The binder covered a surface of a bacterial cupin type-2 domain-containing protein formed mainly by an exposed β-strand and the loop leading into it. Every structure and binding outcome described here was predicted by computation, and none was measured.

Target sequence: MASTAVEQSISIASVSADLPILKEATTSRVVVNNDVLRVVDFVFDAGQLLTEHASPKAVVVTLLEGEMEFDVAGETTLLSDGGMIYLAPGERHALRAVTPCRMRLVMVNV

Starting minibinder of 67 residues: IKGPEVHTVLVLQPLFDGAIVQLEAESDKGIEYEVTMRISKAQFETLKSLSSEEQRRFMARVVAENQ

Structure prediction before any mutation:
Amino acid sequence: MASTAVEQSISIASVSADLPILKEATTSRVVVNNDVLRVVDFVFDAGQLLTEHASPKAVVVTLLEGEMEFDVAGETTLLSDGGMIYLAPGERHALRAVTPCRMRLVMVNV
Amino acid sequence: IKGPEVHTVLVLQPLFDGAIVQLEAESDKGIEYEVTMRISKAQFETLKSLSSEEQRRFMARVVAENQ
Repeated sequence: MASTAVEQSISIASVSADLPILKEATTSRVVVNNDVLRVVDFVFDAGQLLTEHASPKAVVVTLLEGEMEFDVAGETTLLSDGGMIYLAPGERHALRAVTPCRMRLVMVNV
Repeated sequence: IKGPEVHTVLVLQPLFDGAIVQLEAESDKGIEYEVTMRISKAQFETLKSLSSEEQRRFMARVVAENQ
């Protein structure tokens, strides 16, 4: 499990090397988890979605690879490689992978 | 091709034509990850017929086939 003490640095040369895209699936790995923040990598097959929800944390979404429709406050943004969304605490959002996607979430306690 | 070790199989939602399942899995390098996936009606009927240990092995094979 990727629980790390706040004071302990880690480095991972490639998260994607060990997190394959699976047909008809969404896969996730918790990369960092401590009292300050949590980092989760997601891998989506094309067509996978997460229905509308919200987090009490501030969230930075980075689309590492692929094309994804991301809905926030009634507005849809088509993200591509390097695309980013900042989500305020409590902001409702949803997403749908247009192509296979890799996405990184950084969730910060506030 | 070798699949991951599957530790947990949970049916999240039966569907008319299959099911949505959630798995906790571990790679051969010991990396733990979670999979949420759709399985076919045939796969779901097979899953329901199996013991917990057999379900884990079955889903490990399904994951390997879907890579």

In the starting model, the binder's third strand paired with the target, with backbone hydrogen bonds running from binder Glu34, Thr36 and Arg38 to target Ser28, Thr26 and Glu24. A binder loop and the end of the second helix added contacts with the target loop. Each step introduced mutations into the baseline, meaning the best design up to that point, and was judged against it.

Step 1 introduced I31D/E34T into the third strand. Binder Ile31 had rested against target Asp18 and Arg29, and Glu34 had paired with target Ser28. Predicted binding was weaker, and the baseline was retained. Thr34 kept the backbone bond, while Asp31 formed a salt bridge with target Arg29 but also placed its negative charge near Asp18. That repulsion, together with the loss of a hydrophobic side chain, may have outweighed the new ion pair.

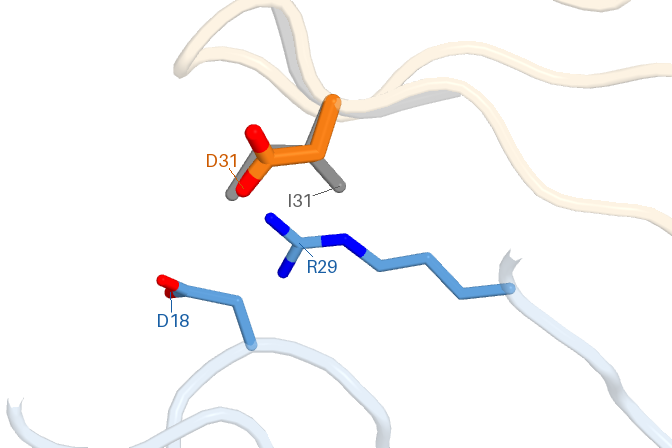
Binder mutation I31D beside target Asp18 and Arg29, with the old side chain in gray, the new one in orange and target residues in blue. Each close-up shows one of several predicted models, with close polar atoms joined by dashes; the text follows the consensus of the predictions, so the two can differ.

Step 2 combined E32W/V35W/M37D. Binder Glu32 had only grazed target Met1 and Arg29, whereas Val35 and Met37 had lain against target Leu22 and Ala25. The modelled interaction became much weaker, and the variant was discarded. It could not be placed reliably on the target, so its contacts were unknown. Crowding by tryptophan or a charge on a nonpolar patch could each have disrupted the pairing.

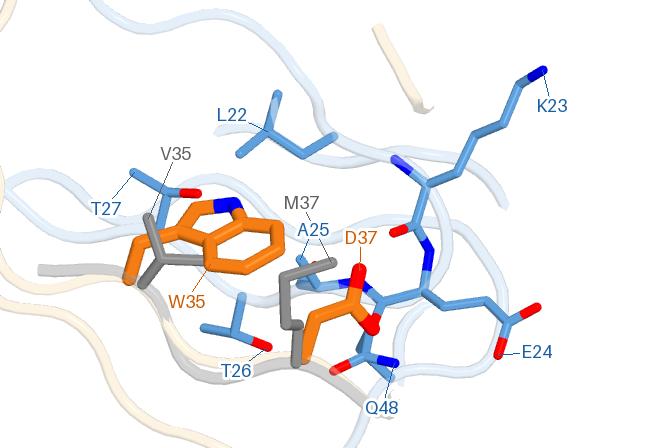
M37D and V35W superimposed on the baseline pose, with target Leu22 to Thr27 and Gln48.

In step 3, R38N/N66W replaced binder Arg38, which formed a salt bridge with target Glu24, and Asn66 of the second helix, which lay against target Lys23 and hydrogen-bonded to its backbone. The pair was predicted to be very damaging and was dropped. Both positions kept their main-chain bonds, and Trp66 still touched Lys23, but the salt bridge and the side-chain hydrogen bond disappeared. Backbone pairing was apparently not enough at this end of the interface.

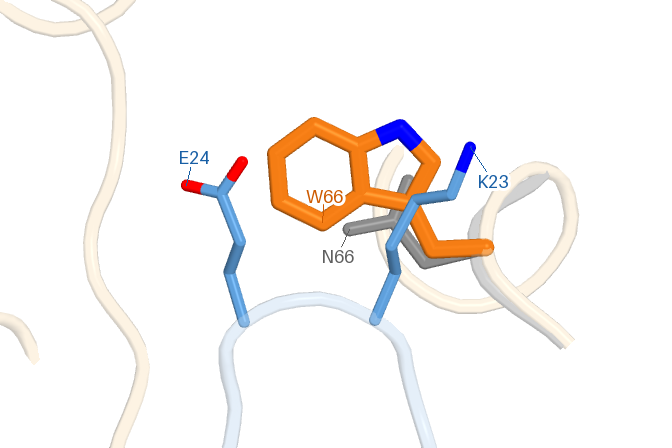
N66W beside target Lys23 and Glu24.

Step 4, I31E/E34T/R38N, altered the binder residues that contacted target Asp18 and Arg29, Ser28, and Glu24, respectively. Predicted affinity decreased, leaving the baseline in place. The backbone bonds survived and Glu31 formed a salt bridge with target Arg29, but the one to Glu24 was lost. Binder Lys29 also lost its salt bridge with target Asp18, which now lay near binder Asp28. The overall balance of charges had probably worsened.

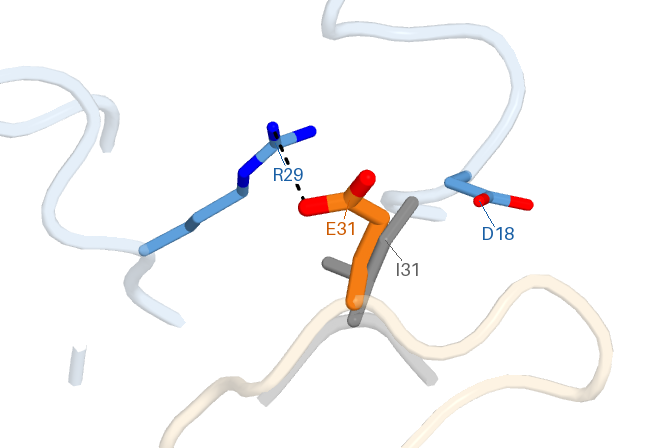
I31E with target Asp18 and Arg29.

Step 5 tested G3N/T36I. Binder Gly3, in the N-terminal loop, had no persistent target contact, and Thr36 had paired with target Thr26. The modelled interaction became stronger, and both mutations entered the baseline. Ile36 kept the backbone bond and Asn3 stayed off the target. Elsewhere, binder Ile1 now met target Pro20, and binder Tyr33 settled against target Asp18 and hydrogen-bonded to its backbone. The binder may have seated more closely, although neither mutation could be credited alone.

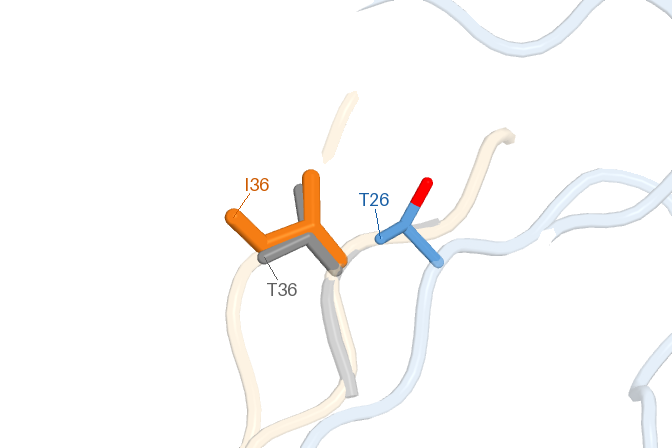
T36I opposite target Thr26.

Step 6 made L10K/F16E, in the binder's first strand and a loop, where neither original residue had consistently touched the target. Predicted affinity increased, and the pair was carried forward. The new residues made no lasting target contacts either, so the interface did not explain the result. Exchanging hydrophobic side chains for charged ones may have suited the binder's own surface.

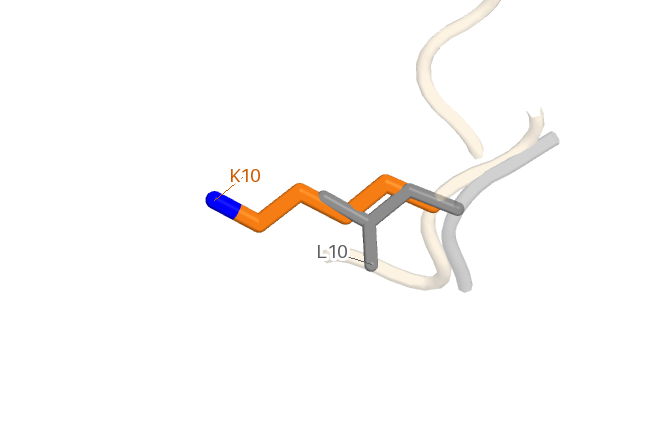
L10K, with no target residue near enough to be drawn.

Step 7 applied Y33E/E34Y. Binder Tyr33 had lain across target Asp18, Leu19 and Thr27 while bonding to the Asp18 backbone, and Glu34 had paired with target Ser28. Predicted binding was much weaker, and neither mutation was kept. Tyr34 preserved the pairing, but Glu33 traded the tyrosine's contacts for a salt bridge with target Arg29. Binder Ile1 and Lys29 lost their partners, and new contacts from binder Glu32 and Gln67 did not compensate. Removal of the aromatic ring at position 33 was the likeliest cause.

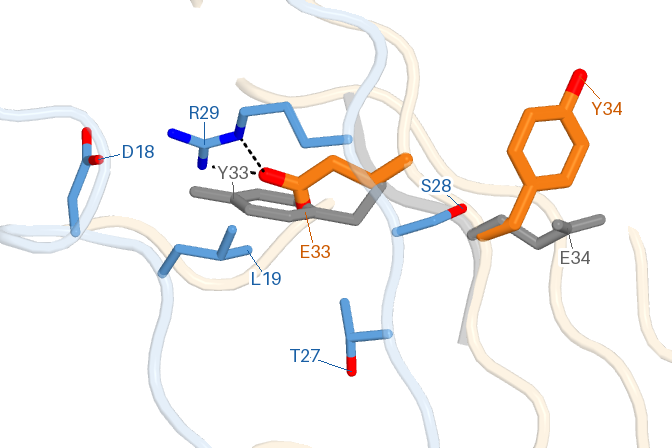
Y33E and E34Y with target Asp18, Leu19, Thr27, Ser28 and Arg29.

In step 8, K29D/I31G replaced the binder's loop lysine that formed a salt bridge with target Asp18 and the isoleucine that covered target Asp18 and Arg29. The combination was predicted to be very harmful and was set aside. Binder Asp29 faced Asp18 with a like charge, Gly31 scarcely reached target Arg29, and binder Asn66 lost part of its hold on target Lys23. Repulsion, lost packing and the flexibility of glycine may all have contributed.

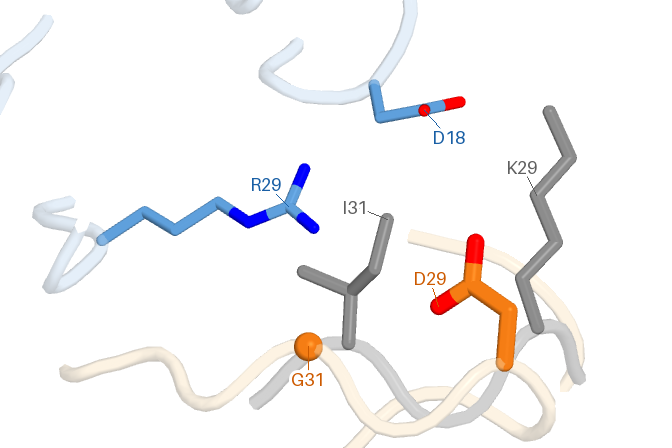
K29D and I31G near target Asp18 and Arg29.

Step 9 introduced E5V/Q43R/E53G into the binder's first strand, first helix and second helix, at positions without stable target contacts. The set was predicted to be advantageous and became part of the baseline. The new residues also stayed off the target, although binder Met37 now reached target Leu22. An indirect effect on the fold was plausible, since valine favors β-strands, but the three mutations were not separated.

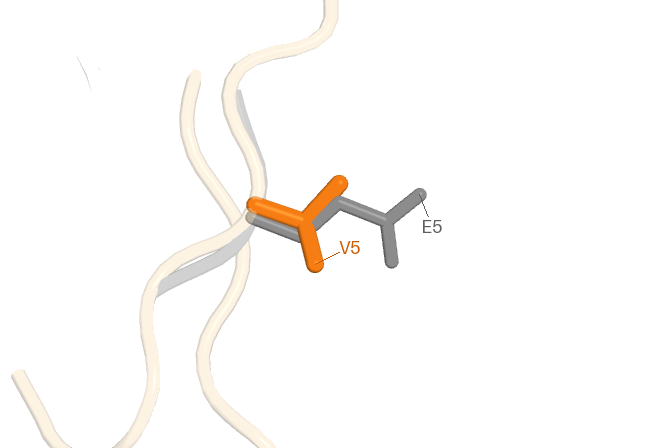
E5V, with no target residue within drawing distance.

Step 10 examined E34D/I36L at the binder positions paired with target Ser28 and Thr26. Predicted affinity was essentially unchanged, so the baseline stood. Both backbone hydrogen bonds persisted, which suggested that these positions acted largely through the main chain and could accept conservative replacements.

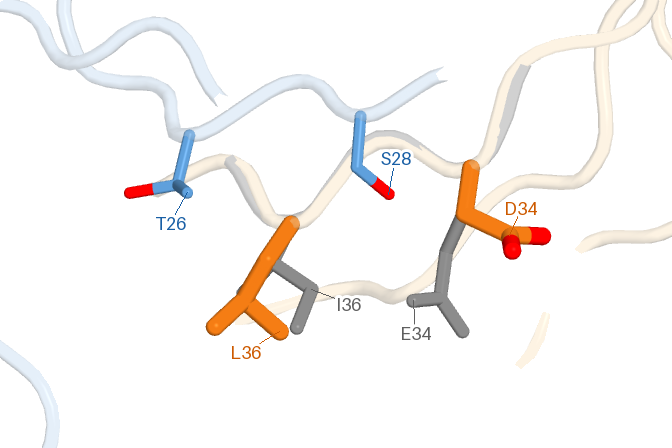
I36L and E34D opposite target Thr26 and Ser28.

Step 11 combined K29R/E32N/E34D. In the baseline, binder Lys29 lay against target Asp18 in a salt bridge, Glu32 by now hydrogen-bonded to the backbone of target Met1, and Glu34 paired with target Ser28. The mutations were predicted to be tolerated, without a gain, and were not adopted. The new arginine maintained the salt bridge and Asp34 the pairing, while Asn32 merely brushed target Ser28 and Arg29. Either basic residue seemed to serve at binder position 29, and the Met1 bond appeared dispensable here.

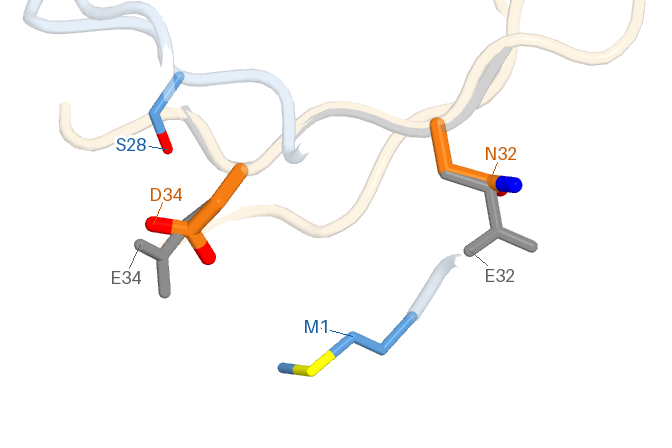
E34D and E32N with target Met1 and Ser28.

Step 12, E32Y/Y33N, replaced the binder glutamate bonded to target Met1 and the tyrosine spanning target Asp18, Leu19 and Thr27. The modelled interaction weakened sharply, and the variant was rejected. Tyr32 made only glancing contact with target Ser28 and Arg29, Asn33 retained Thr27 alone, and binder Lys29 no longer packed against Asp18. Because neighboring side chains point to opposite faces of a strand, a tyrosine at position 32 probably could not stand in for one at 33.

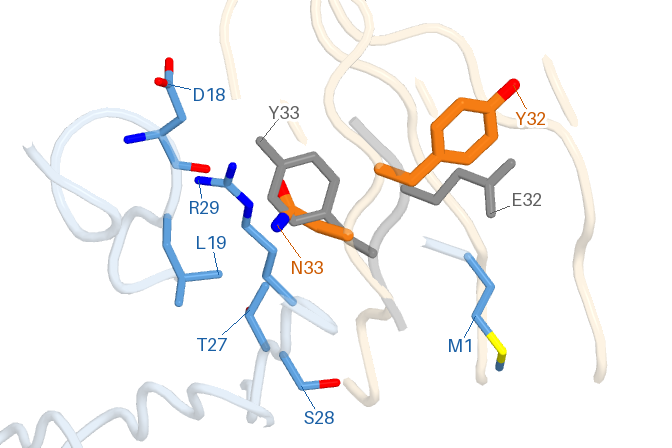
Y33N and E32Y with target Met1, Asp18, Leu19 and Thr27 to Arg29.

Step 13 made Y33S/I36F, changing the same tyrosine along with binder Ile36, the backbone partner of target Thr26. Predicted binding was weaker, and the baseline was kept. Phe36 preserved the pairing, but Ser33 only skimmed target Leu19, Thr27 and Ser28. Serine was presumably too short to fill the tyrosine's place or reach the Asp18 backbone, though an effect of Phe36 could not be excluded.

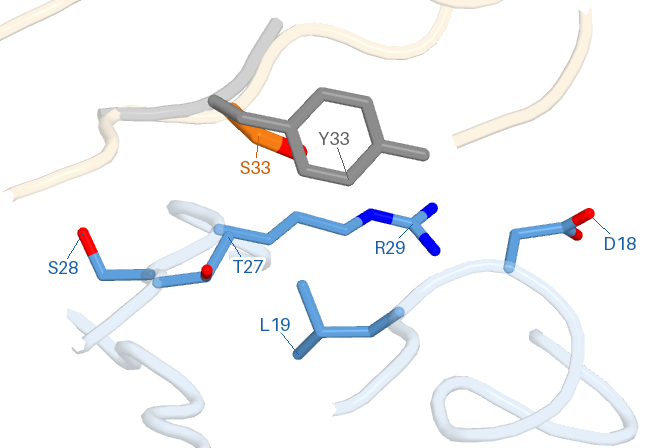
Y33S with target Asp18, Leu19 and Thr27 to Arg29.

In step 14, E34Q/V35I altered binder Glu34, paired with target Ser28, and Val35, which sat against target Leu22 and Thr27. The pair was predicted to be harmless but offered no clear benefit, and it was not carried forward. All of those contacts remained. Isoleucine, like valine, is hydrophobic and β-branched, which probably let it occupy the same site.

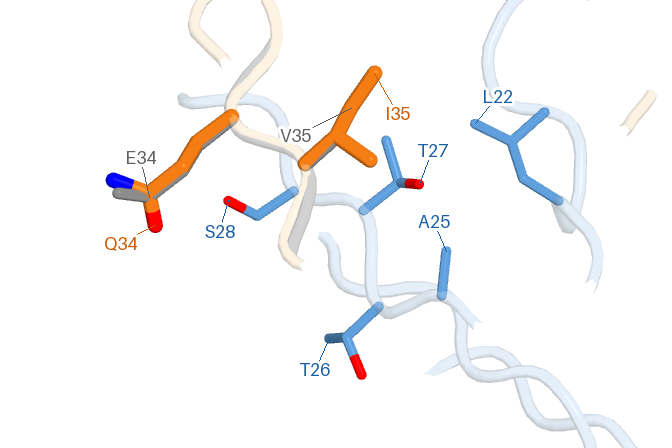
V35I and E34Q with target Leu22 and Ala25 to Ser28.

Step 15 tested R38Y/N66E. Binder Arg38 had packed and formed a salt bridge with target Glu24, and Asn66 had both packed against and hydrogen-bonded to target Lys23. Predicted affinity decreased, and the mutations were dropped. Tyr38 stayed against Glu24 without the ion pair, Glu66 kept only its main-chain bond, and binder Met37 lost target Leu22. The likely explanation was that tyrosine lacks a positive charge and a glutamate side chain, unlike an amide, cannot donate a hydrogen bond.

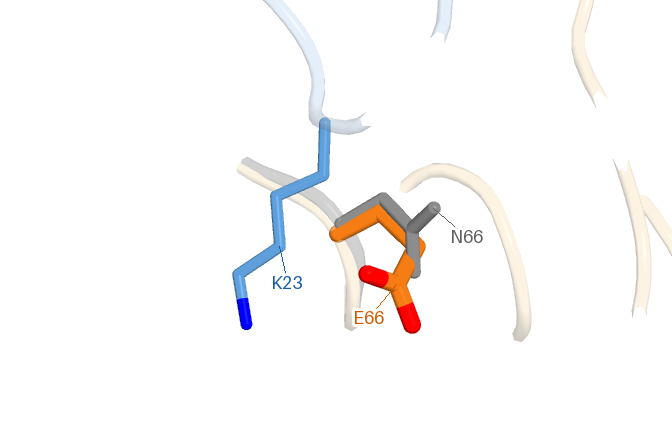
N66E beside target Lys23.

Step 16 introduced I1L/E32T. Binder Ile1 had rested on target Pro20, and Glu32 had bonded to the backbone of target Met1. Predicted binding was far weaker, so the baseline remained. Leu1 made no lasting contact and Thr32 hardly met target Arg29. Binder Tyr33 lost target Asp18 and binder Val35 lost Thr27, although binder Val63 gained Leu22. Since the Met1 bond had been expendable in step 11, loss of the Pro20 contact or a wider shift in the pose seemed more likely responsible.

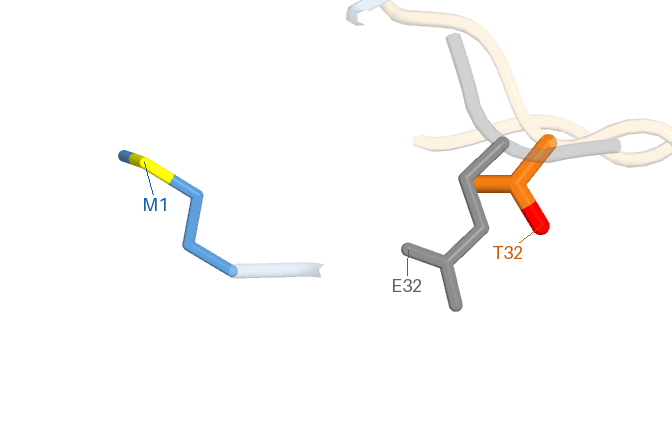
E32T near target Met1.

Step 17 applied V35L/N66E/Q67N. Binder Val35 had contacted target Leu22 and Thr27, Asn66 had held target Lys23, and the terminal Gln67 had leaned on Leu22. The set was predicted to be highly damaging and was discarded. Leu35 kept only Thr27, Glu66 and Asn67 made marginal contacts, and binder Met37 also left Leu22. The loss of packing around this target leucine, together with the bonds to Lys23, probably accounted for the decline.

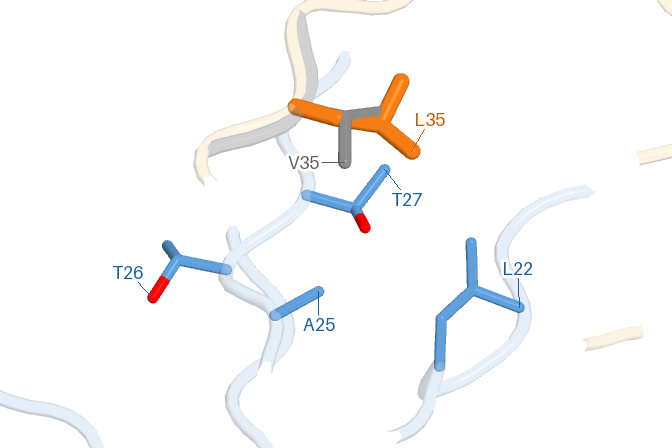
V35L with target Leu22, Ala25, Thr26 and Thr27.

Step 18 combined E32Y/V35S/M37D. Binder Glu32 had bonded to target Met1, while Val35 and Met37 together had covered target Leu22, Ala25 and Thr27. Predicted affinity fell steeply, and the variant was not retained. No dependable bound arrangement emerged. Serine and aspartate were presumably poor matches for this largely nonpolar patch. Step 2 had shared both M37D and this behavior, but the mutation was never tested alone.

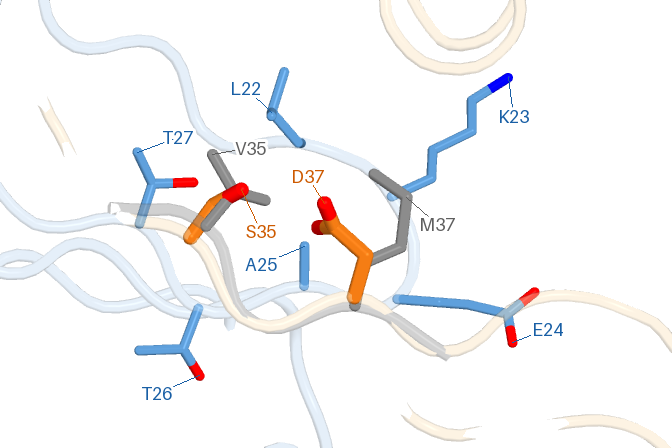
V35S and M37D superimposed on the baseline pose, with target Leu22 to Thr27.

In step 19, I1M/E32V/N66I replaced the binder residues that contacted target Pro20, Met1 and Lys23, respectively. The modelled interaction became weaker, and the baseline was unchanged. The binder's new Met1 and Val32 only grazed the target. Ile66 kept the main-chain bond to Lys23 and reached target Leu22, but lacked the side-chain hydrogen bond, and binder Met37 lost Leu22. The added hydrophobic contact apparently did not repay these losses.

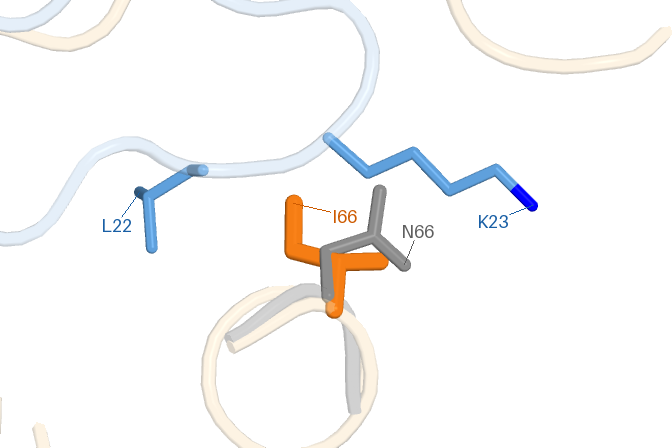
N66I with target Leu22 and Lys23.

The best design overall was the baseline established in step 9, which carried G3N/E5V/L10K/F16E/T36I/Q43R/E53G. Its predicted binding was much stronger than that of the starting design, and its interface was modelled with confidence.

Its sequence was: IKNPVVHTVKVLQPLEDGAIVQLEAESDKGIEYEVIMRISKARFETLKSLSSGEQRRFMARVVAENQ

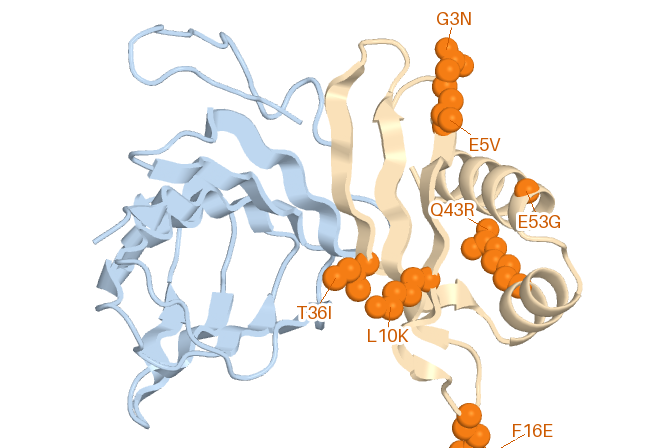
The whole final complex, with the target in pale blue, the binder in pale orange and side chains that differ from the start as orange spheres.

Taken together, the predictions favored a binder strand paired with target Glu24, Thr26 and Ser28 and bearing hydrophobic side chains between the paired positions. These were a tyrosine at binder position 33 for target Asp18, Leu19 and Thr27, a β-branched valine or isoleucine at 35 for Leu22 and Thr27, and a methionine at 37 for Leu22 and Ala25. Around this core, they favored lysine or arginine at binder position 29 and arginine at 38, facing target Asp18 and Glu24. The best models also had isoleucine at binder positions 1 and 31 for packing, an asparagine at 66 bonded to the backbone of target Lys23, and Gln67 against target Leu22. Most of these preferences were inferred from mutations made in combination.

Binder positions 34 and 36 accepted conservative changes, and every retained mutation except T36I lay away from direct contact, so the rest of the scaffold also merited variation. The predictions disfavored variants that put acidic residues near target Asp18, removed the aromatic ring at binder position 33, placed very bulky or polar residues at 35 or a charge at 37, or gave up the polar side-chain contacts at 38 and 66.